What a nanobody needs to hold a SpoIIAA-like protein

The target is a SpoIIAA-like protein from Mariprofundus micogutta, possibly one domain of a longer chain: MSSHYDDDLNIIFASSIGEVSLDDLMSYYSMISSYDLKEGYRVFVDYSDISLKLAERDIPKMAEARNELVLSPDRTKIAVYCNKDLVFGLARMYQMLLDQEHYDLRVFRDKDEARKWLGI
The starting binder is a nanobody, numbered like the target sequentially along its chain: QVQLQESGGGLVQPGGSLRLSCSASGSTITGYVMGWYRQALGKQRELVANIASAGGTKYIDSVKGRFTISRDNAKNMVYLQMNSLKPEDTAVYFCNAVNIFKGETDDDYQYWGQGTQVTVSS

Backbone model:
Amino acid sequence: MSSHYDDDLNIIFASSIGEVSLDDLMSYYSMISSYDLKEGYRVFVDYSDISLKLAERDIPKMAEARNELVLSPDRTKIAVYCNKDLVFGLARMYQMLLDQEHYDLRVFRDKDEARKWLGI
Amino acid sequence: QVQLQESGGGLVQPGGSLRLSCSASGSTITGYVMGWYRQALGKQRELVANIASAGGTKYIDSVKGRFTISRDNAKNMVYLQMNSLKPEDTAVYFCNAVNIFKGETDDDYQYWGQGTQVTVSS
Repeated sequence: MSSHYDDDLNIIFASSIGEVSLDDLMSYYSMISSYDLKEGYRVFVDYSDISLKLAERDIPKMAEARNELVLSPDRTKIAVYCNKDLVFGLARMYQMLLDQEHYDLRVFRDKDEARKWLGI
Repeated sequence: QVQLQESGGGLVQPGGSLRLSCSASGSTITGYVMGWYRQALGKQRELVANIASAGGTKYIDSVKGRFTISRDNAKNMVYLQMNSLKPEDTAVYFCNAVNIFKGETDDDYQYWGQGTQVTVSS
């Protein structure tokens, strides 16, 4: 997992090429917690050509960790872009286990729709 | 197509317990995130709890520690154990099934039961 924070857009861009494990995602959470985020930041995650090393049982662990990592008083928009069915299903499961008071996560199969939803 | 039928509702005194059951037919629930929602008179339907196929759960704050959602995929059943019931828990409770591989605008995205009444009377 790699990521950067774009100060001008107020968006975290995250992506990975190849295999992504639970440890990689936990390291990503640590990385984004170090950013100097502005109020109302949004997230774009590009999973379009990854191979996940995740099982269904890992998804609750990810959701729990993210629910404890609230970095803004605003409800955070997270767009997940993916084109593989397994990734889509796991992302939807993750979405339904997130604290919806703090997160508005949506899963997209179309990159342009994800960007439009984020206002970029 | 999934058909959901709730049971186990009724009248109970404050501090009491009820166990709701949801029987699914037409398809296995293993591919679904199952949930319980409730709707009190004059209010919008609200989430109570979700349970993923692998057993991960999410509860709203007002029921944490009092309610437990569980599922038995082999029996196609979902349960809500409700302890320490309060008058504010009075509502119609609905079982819900969400197909995680479908978009929210797809016809077969989710299914609802008809609901079961829970009344907590002081």
Every structure and every outcome below is computed by a prediction model, and no experiment has tested any of them.

1. Is the G103E variant worth pursuing for binding? Gly103 sits in the binder's CDR3 loop and, having no side chain, does little more than graze the target's Arg92. Yes, it is predicted to bind better, and it becomes the baseline. Glu103 now rests against the target's Phe88 and forms a salt bridge with its Arg109, although the target's Glu113, also negative, lies close by. The likely gain is the attraction between opposite charges, which glycine cannot offer.

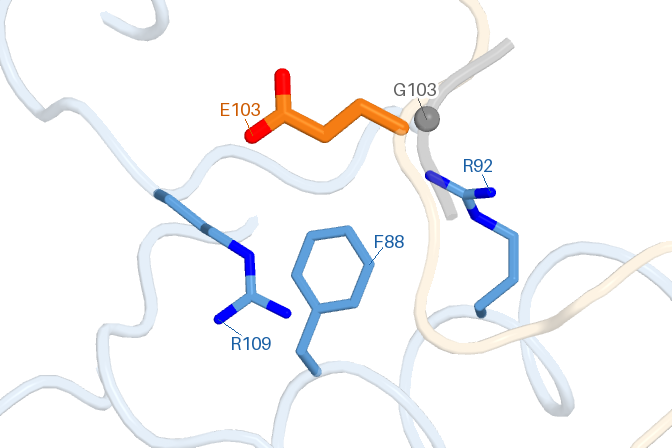
G103E in close-up, with the old side chain gray, the new one orange and the target's Phe88, Arg92 and Arg109 blue. The close-ups each come from a single predicted structure, whose polar contacts are dashed; only those that persist from model to model count as bonds in the text.

2. Does G56S tend to improve or spoil binding to the target? Gly56 is in CDR2, where it makes only slight contact with the target's Pro60 and Leu97. The replacement tends to spoil it, and by a large margin in the prediction, so the baseline stays. The model no longer settles on a trustworthy placement for the binder, and no new contact can be read for Ser56. Perhaps even a small side chain is too much here, since glycine allows a loop shapes that other residues resist.

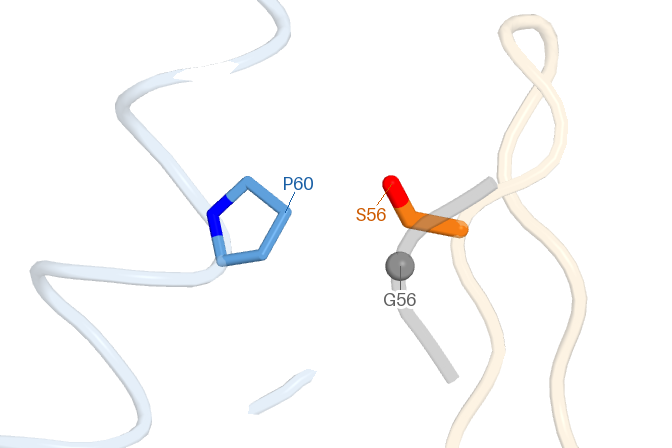
G56S in close-up, with the target's Pro60.

3. For binding to the target, is the variant carrying V33P and A54Y an upgrade or a downgrade? Val33, in CDR1, lies against the target's Met93 and Met96, while Ala54, in CDR2, sits against its Glu56. A downgrade, and a large one by prediction; the baseline is kept. Neither Pro33 nor Tyr54 has a position the model trusts. Proline stiffens the backbone and tyrosine is far bulkier than alanine, so either could be disruptive, but the pair cannot say which matters more.

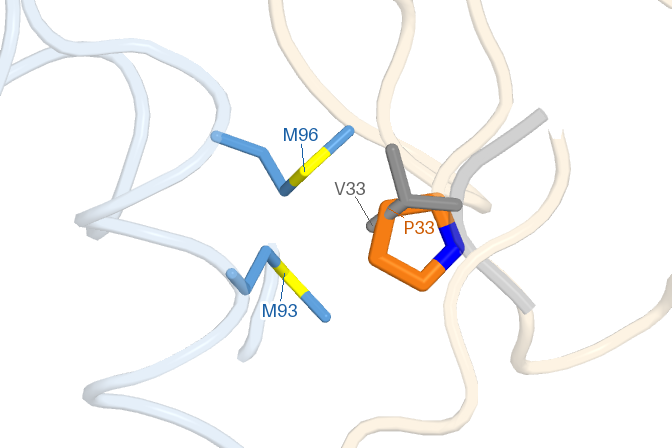
V33P in close-up, with the target's Met93 and Met96.

4. True or false: A52R together with F101M would cost the binder some of its binding to the target. Ala52, in CDR2, nestles against the target's Met93. Phe101, in CDR3, covers Asp85 and Gly89, and its backbone hydrogen-bonds to Arg109. True, much of the predicted binding is lost, and the baseline does not change. The model finds no dependable pose, so the new contacts are unknown. One plausible problem is size and charge: arginine is long and positive where a small, nonpolar alanine had been. The share owed to losing the aromatic ring at 101 remains open.

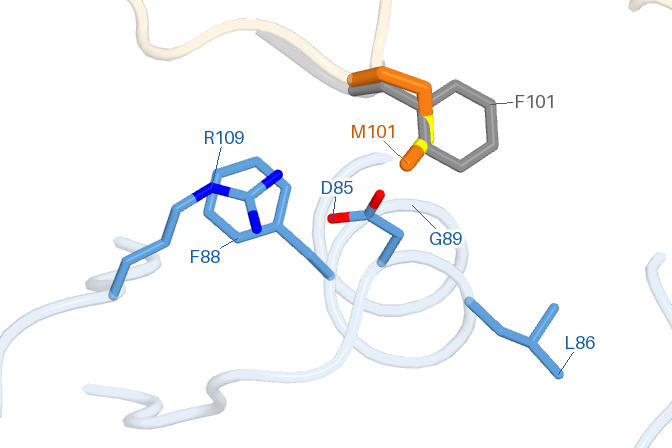
F101M in close-up, with the target's Asp85, Leu86, Phe88, Gly89 and Arg109.

5. Suppose the baseline acquires N50V: which direction would binding move? Asn50, in CDR2, uses its side chain to hydrogen-bond to the backbone of the target's Met96. Downward, most likely; the variant is predicted to be worse, and the baseline stands. Val50 has only light contact with Met96 and Leu97, and although the binder's Ile100 now reaches the target's Met93, that does not make up the difference. The probable reason is simple: valine's side chain cannot form a hydrogen bond.

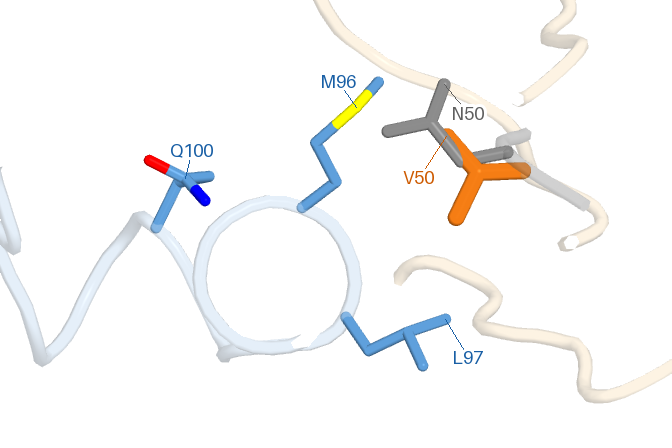
N50V in close-up, with the target's Met96, Leu97 and Gln100.

6. Is the variant with K58E and K102D worth pursuing for binding? Lys58, in CDR2, lies along the target's Leu97 and Asp99. Lys102, in CDR3, hydrogen-bonds to Arg92 through its backbone. No, it is predicted to bind far worse, and the baseline is retained. No reliable arrangement emerges for either acid. At 58, a negative side chain would face the negative Asp99, a likely source of repulsion, though K102D may share the blame.

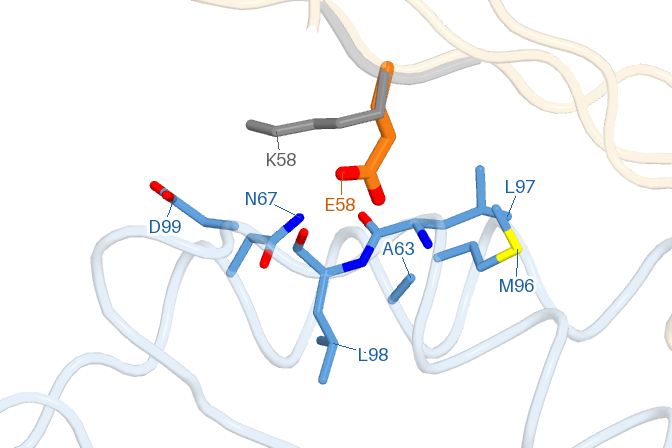
K58E laid onto the earlier design's pose, with the target's Ala63, Asn67, Met96, Leu97, Leu98 and Asp99.

7. Would S53Q and V98I, made together, tend to improve or spoil binding? Ser53, in CDR2, hydrogen-bonds to the target's Glu56, and Val98, in CDR3, rests on its Met96. They tend to spoil it, with a large predicted drop, so the baseline holds. The model cannot place the new side chains with confidence. Both are somewhat larger than those they replace yet similar in character, and the contacts do not explain so steep a fall.

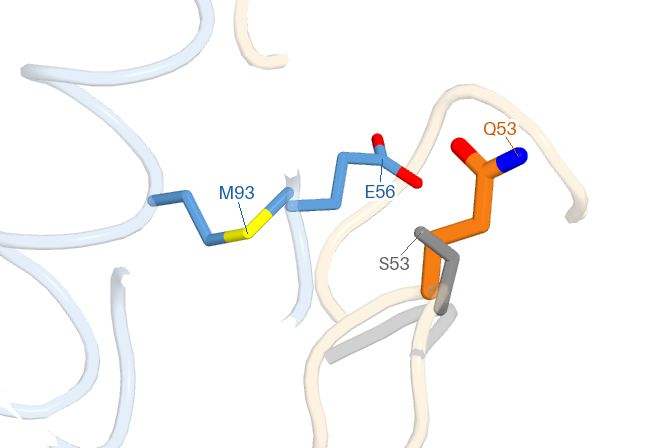
S53Q in close-up, with the target's Glu56 and Met93.

8. For binding to the target, is the N50S variant an upgrade or a downgrade? Asn50 is the CDR2 residue whose side chain hydrogen-bonds to the backbone of Met96. A downgrade, predicted to be far worse, and the baseline remains. The pose becomes uncertain, leaving no contact to report for Ser50. Serine is polar, as asparagine is, but shorter, so it may fail to reach the same partner.

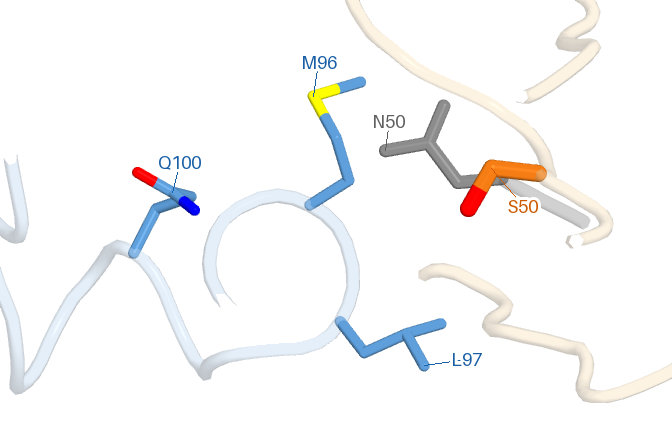
N50S in close-up, with the target's Met96, Leu97 and Gln100.

9. True or false: A54G plus F101V would cost the binder some of its binding to the target. Ala54 touches Glu56 from CDR2. Phe101, in CDR3, covers Asp85 and Gly89 and makes a backbone hydrogen bond to Arg109. True, the predicted loss is large, and the baseline is unchanged. Neither new residue gets a believable position. Valine is smaller than phenylalanine and has no ring, so it probably covers less of the target, but A54G changes at the same time and the two effects cannot be separated.

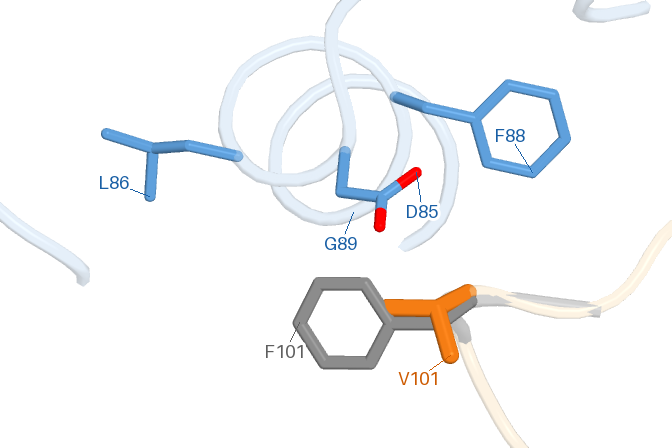
F101V in close-up, with the target's Asp85, Leu86, Phe88 and Gly89.

10. If the baseline takes on S53I and G56R, which way would binding move? In CDR2, Ser53 hydrogen-bonds to Glu56, and Gly56 lightly meets Pro60 and Leu97. Downward, most likely, and a long way; the baseline carries on. The predicted complex loses its definition, so neither new side chain can be assigned a contact. Isoleucine cannot replace serine's hydrogen bond, and arginine puts a long side chain where there was none; either could contribute.

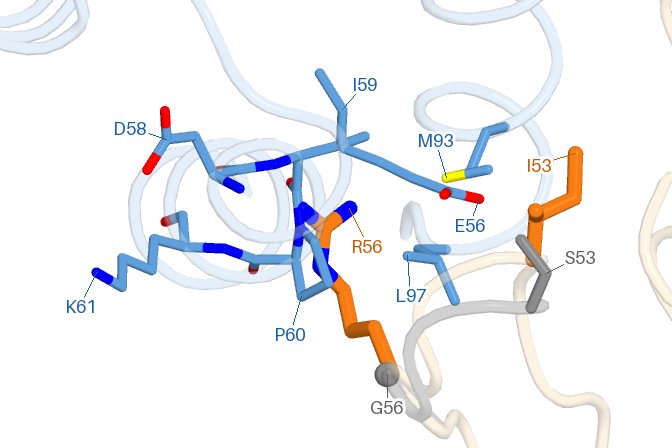
S53I and G56R laid onto the earlier design's pose, with the target's Glu56, Asp58, Ile59, Pro60, Lys61, Met93 and Leu97.

11. Is the variant with A54G and N99E worth pursuing for binding? Ala54 sits against the target's Glu56, whereas Asn99, in CDR3, has no lasting contact with the target. No, it is predicted to bind worse, and the baseline stays in place. Gly54 only skims Glu56, and Glu99 remains without a stable partner. The visible loss is at 54, where glycine gives up alanine's small nonpolar surface, but a cost from N99E cannot be excluded.

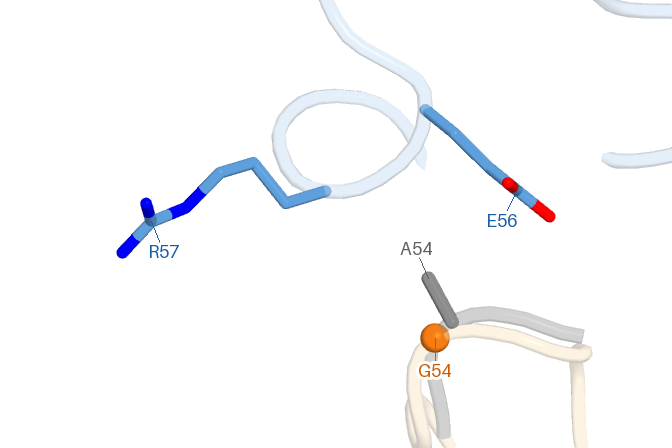
A54G in close-up, with the target's Glu56 and Arg57.

12. Does pairing S53K with A54H tend to improve or spoil binding? Ser53 hydrogen-bonds to Glu56, and Ala54, its neighbor in CDR2, leans on the same residue. It tends to spoil it: the prediction is worse, and the baseline persists. Yet the local contacts look richer. Lys53 forms a salt bridge with Glu56, His54 hydrogen-bonds to Glu56 and also covers Arg57, and the binder's Lys58 reaches Leu98. Meanwhile, CDR3 loses the backbone hydrogen bonds from Phe101 to Arg109 and from Lys102 to Arg92. Those losses may outweigh the gains.

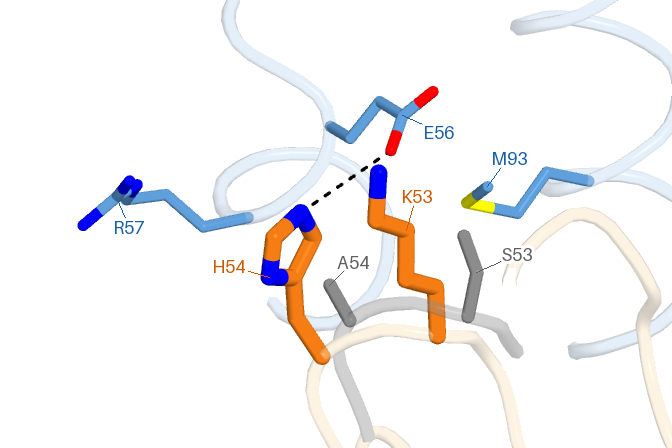
A54H and S53K in close-up, with the target's Glu56, Arg57 and Met93.

13. For binding to the target, is the variant with A54L and K58N an upgrade or a downgrade? Ala54 contacts Glu56, and Lys58 lies along Leu97 and Asp99, both from CDR2. A downgrade, predicted to be far worse; the baseline is not replaced. No firm pose survives to show what Leu54 or Asn58 does. Asparagine is shorter than lysine and carries no charge to attract Asp99, which may hurt, though this pair alone cannot clear A54L.

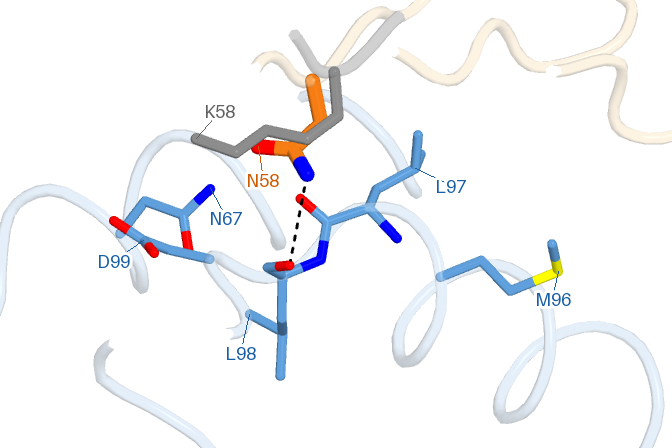
K58N in close-up, with the target's Asn67, Met96, Leu97, Leu98 and Asp99.

14. True or false: A54L with N99D would cost the binder some of its binding to the target. Ala54 rests on Glu56, and Asn99 has no steady contact with the target. False; binding is predicted to improve, and this variant becomes the baseline. Leu54 still covers Glu56 and now hydrogen-bonds to it through its backbone, Asp99 comes just within touch of Arg92, and Ile100 gains Met93. Leucine's larger nonpolar surface probably helps, but the credit belongs to the pair.

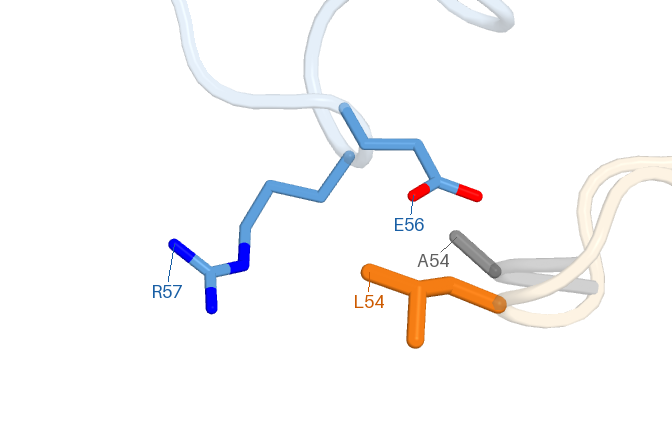
A54L in close-up, with the target's Glu56 and Arg57.

15. Imagine the baseline with S53I and L54N: which direction would binding move? Ser53 hydrogen-bonds to Glu56, while Leu54 covers that residue and bonds to it through its backbone. Downward, most likely, and far; the baseline stays. Here the contacts are readable. Ile53 lies on Met93, Asn54 hydrogen-bonds to the backbone of Glu56 with its side chain, and Ala52 reaches Leu97, but Val33 and Ile100 both lose Met93. That shift may be part of the cost, though it hardly accounts for so large a drop.

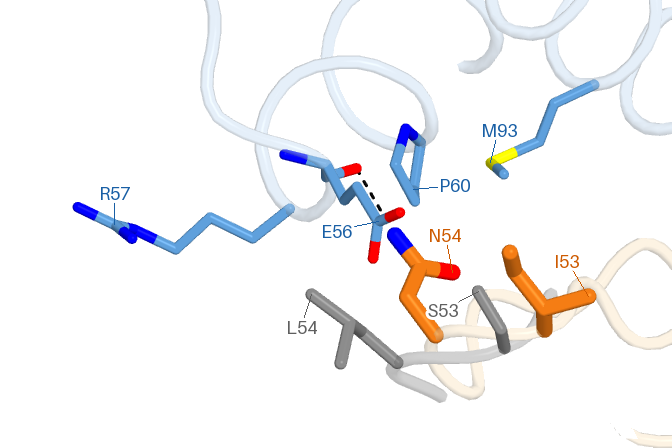
L54N and S53I in close-up, with the target's Glu56, Arg57, Pro60 and Met93.

16. Is the variant with S53N and Y109N worth pursuing for binding? Ser53 hydrogen-bonds to Glu56, and Tyr109, in CDR3, makes only marginal contact with Arg92. Yes, it is predicted to bind better, and it becomes the baseline. Curiously, neither new residue does much: Asn53 just brushes Glu56, and Asn109 just brushes Arg92. The gains lie elsewhere, as Leu54 extends over Arg57, Glu103 hydrogen-bonds to the backbone of Arg109, and Glu104 settles against Arg106. Opposite charges probably favor that last contact, but how the two replacements bring it about is unclear.

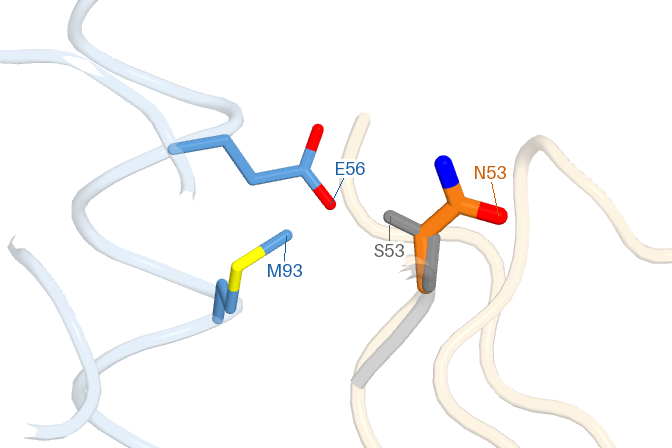
S53N in close-up, with the target's Glu56 and Met93.

17. Would G56M and I100D together tend to improve or spoil binding? Gly56 has slight contact with Pro60 and Leu97, and Ile100, in CDR3, covers Gly89, Arg92 and Met93. They tend to spoil it, with a large predicted loss, and the baseline is kept. The model offers no pose firm enough to interpret. Aspartate is charged and gives up isoleucine's nonpolar surface, a likely handicap beside Met93, but G56M may be equally to blame.

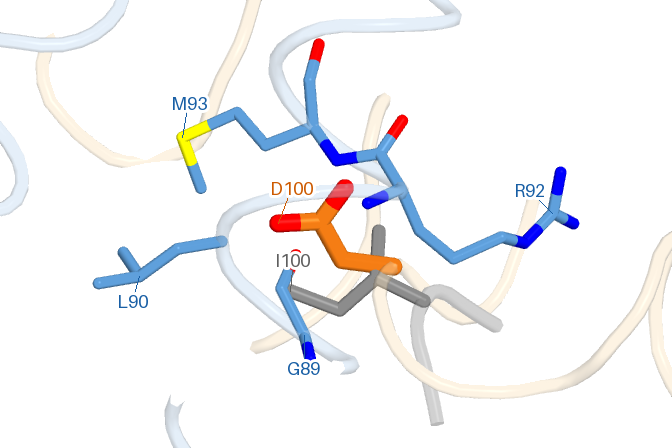
I100D laid onto the earlier design's pose, with the target's Gly89, Leu90, Arg92 and Met93.

The best design overall is the variant from paragraph 16, which carries S53N, A54L, N99D, G103E and Y109N and is predicted to bind far better than the start: QVQLQESGGGLVQPGGSLRLSCSASGSTITGYVMGWYRQALGKQRELVANIANLGGTKYIDSVKGRFTISRDNAKNMVYLQMNSLKPEDTAVYFCNAVDIFKEETDDDNQYWGQGTQVTVSS

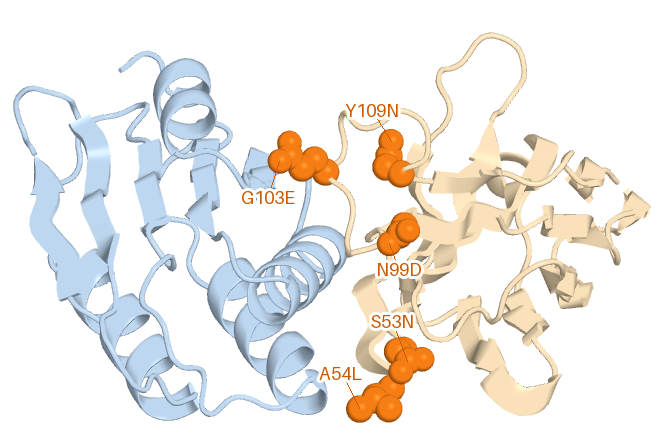
The whole final complex, with the target pale blue, the binder pale orange and the side chains that differ from the start shown as orange spheres.

So what does this target want from a binder? The predictions favor a nonpolar patch over its methionines: Val33, Ala52, Val98 and Ile100 meet Met93 or Met96, and Phe101 covers Asp85 and Gly89. Replacements at these positions all accompany large losses, though always in pairs, so the advice to keep them is cautious. Asn50 has firmer support, because valine and serine each fail there alone; it needs a side chain that can hydrogen-bond to Met96's backbone.

Near the target's arginines, the predictions favor acids. Glu103 earns its place on its own, and in the final design Glu104 forms a salt bridge with Arg106 and a hydrogen bond to Gln95. Lys58 suits the neighborhood of Asp99, and both replacements tried there accompany large losses, again in pairs.

In CDR2, Gly56 is best left bare: serine fails alone, and arginine and methionine fail in company. Leucine looks best at 54, though it succeeds in one pair and fails in another. Position 53 accepts serine or asparagine, while glutamine, lysine and isoleucine appear only in losing pairs. Above all, avoid judging a replacement by its local contacts alone, since a new salt bridge can arrive alongside losses elsewhere.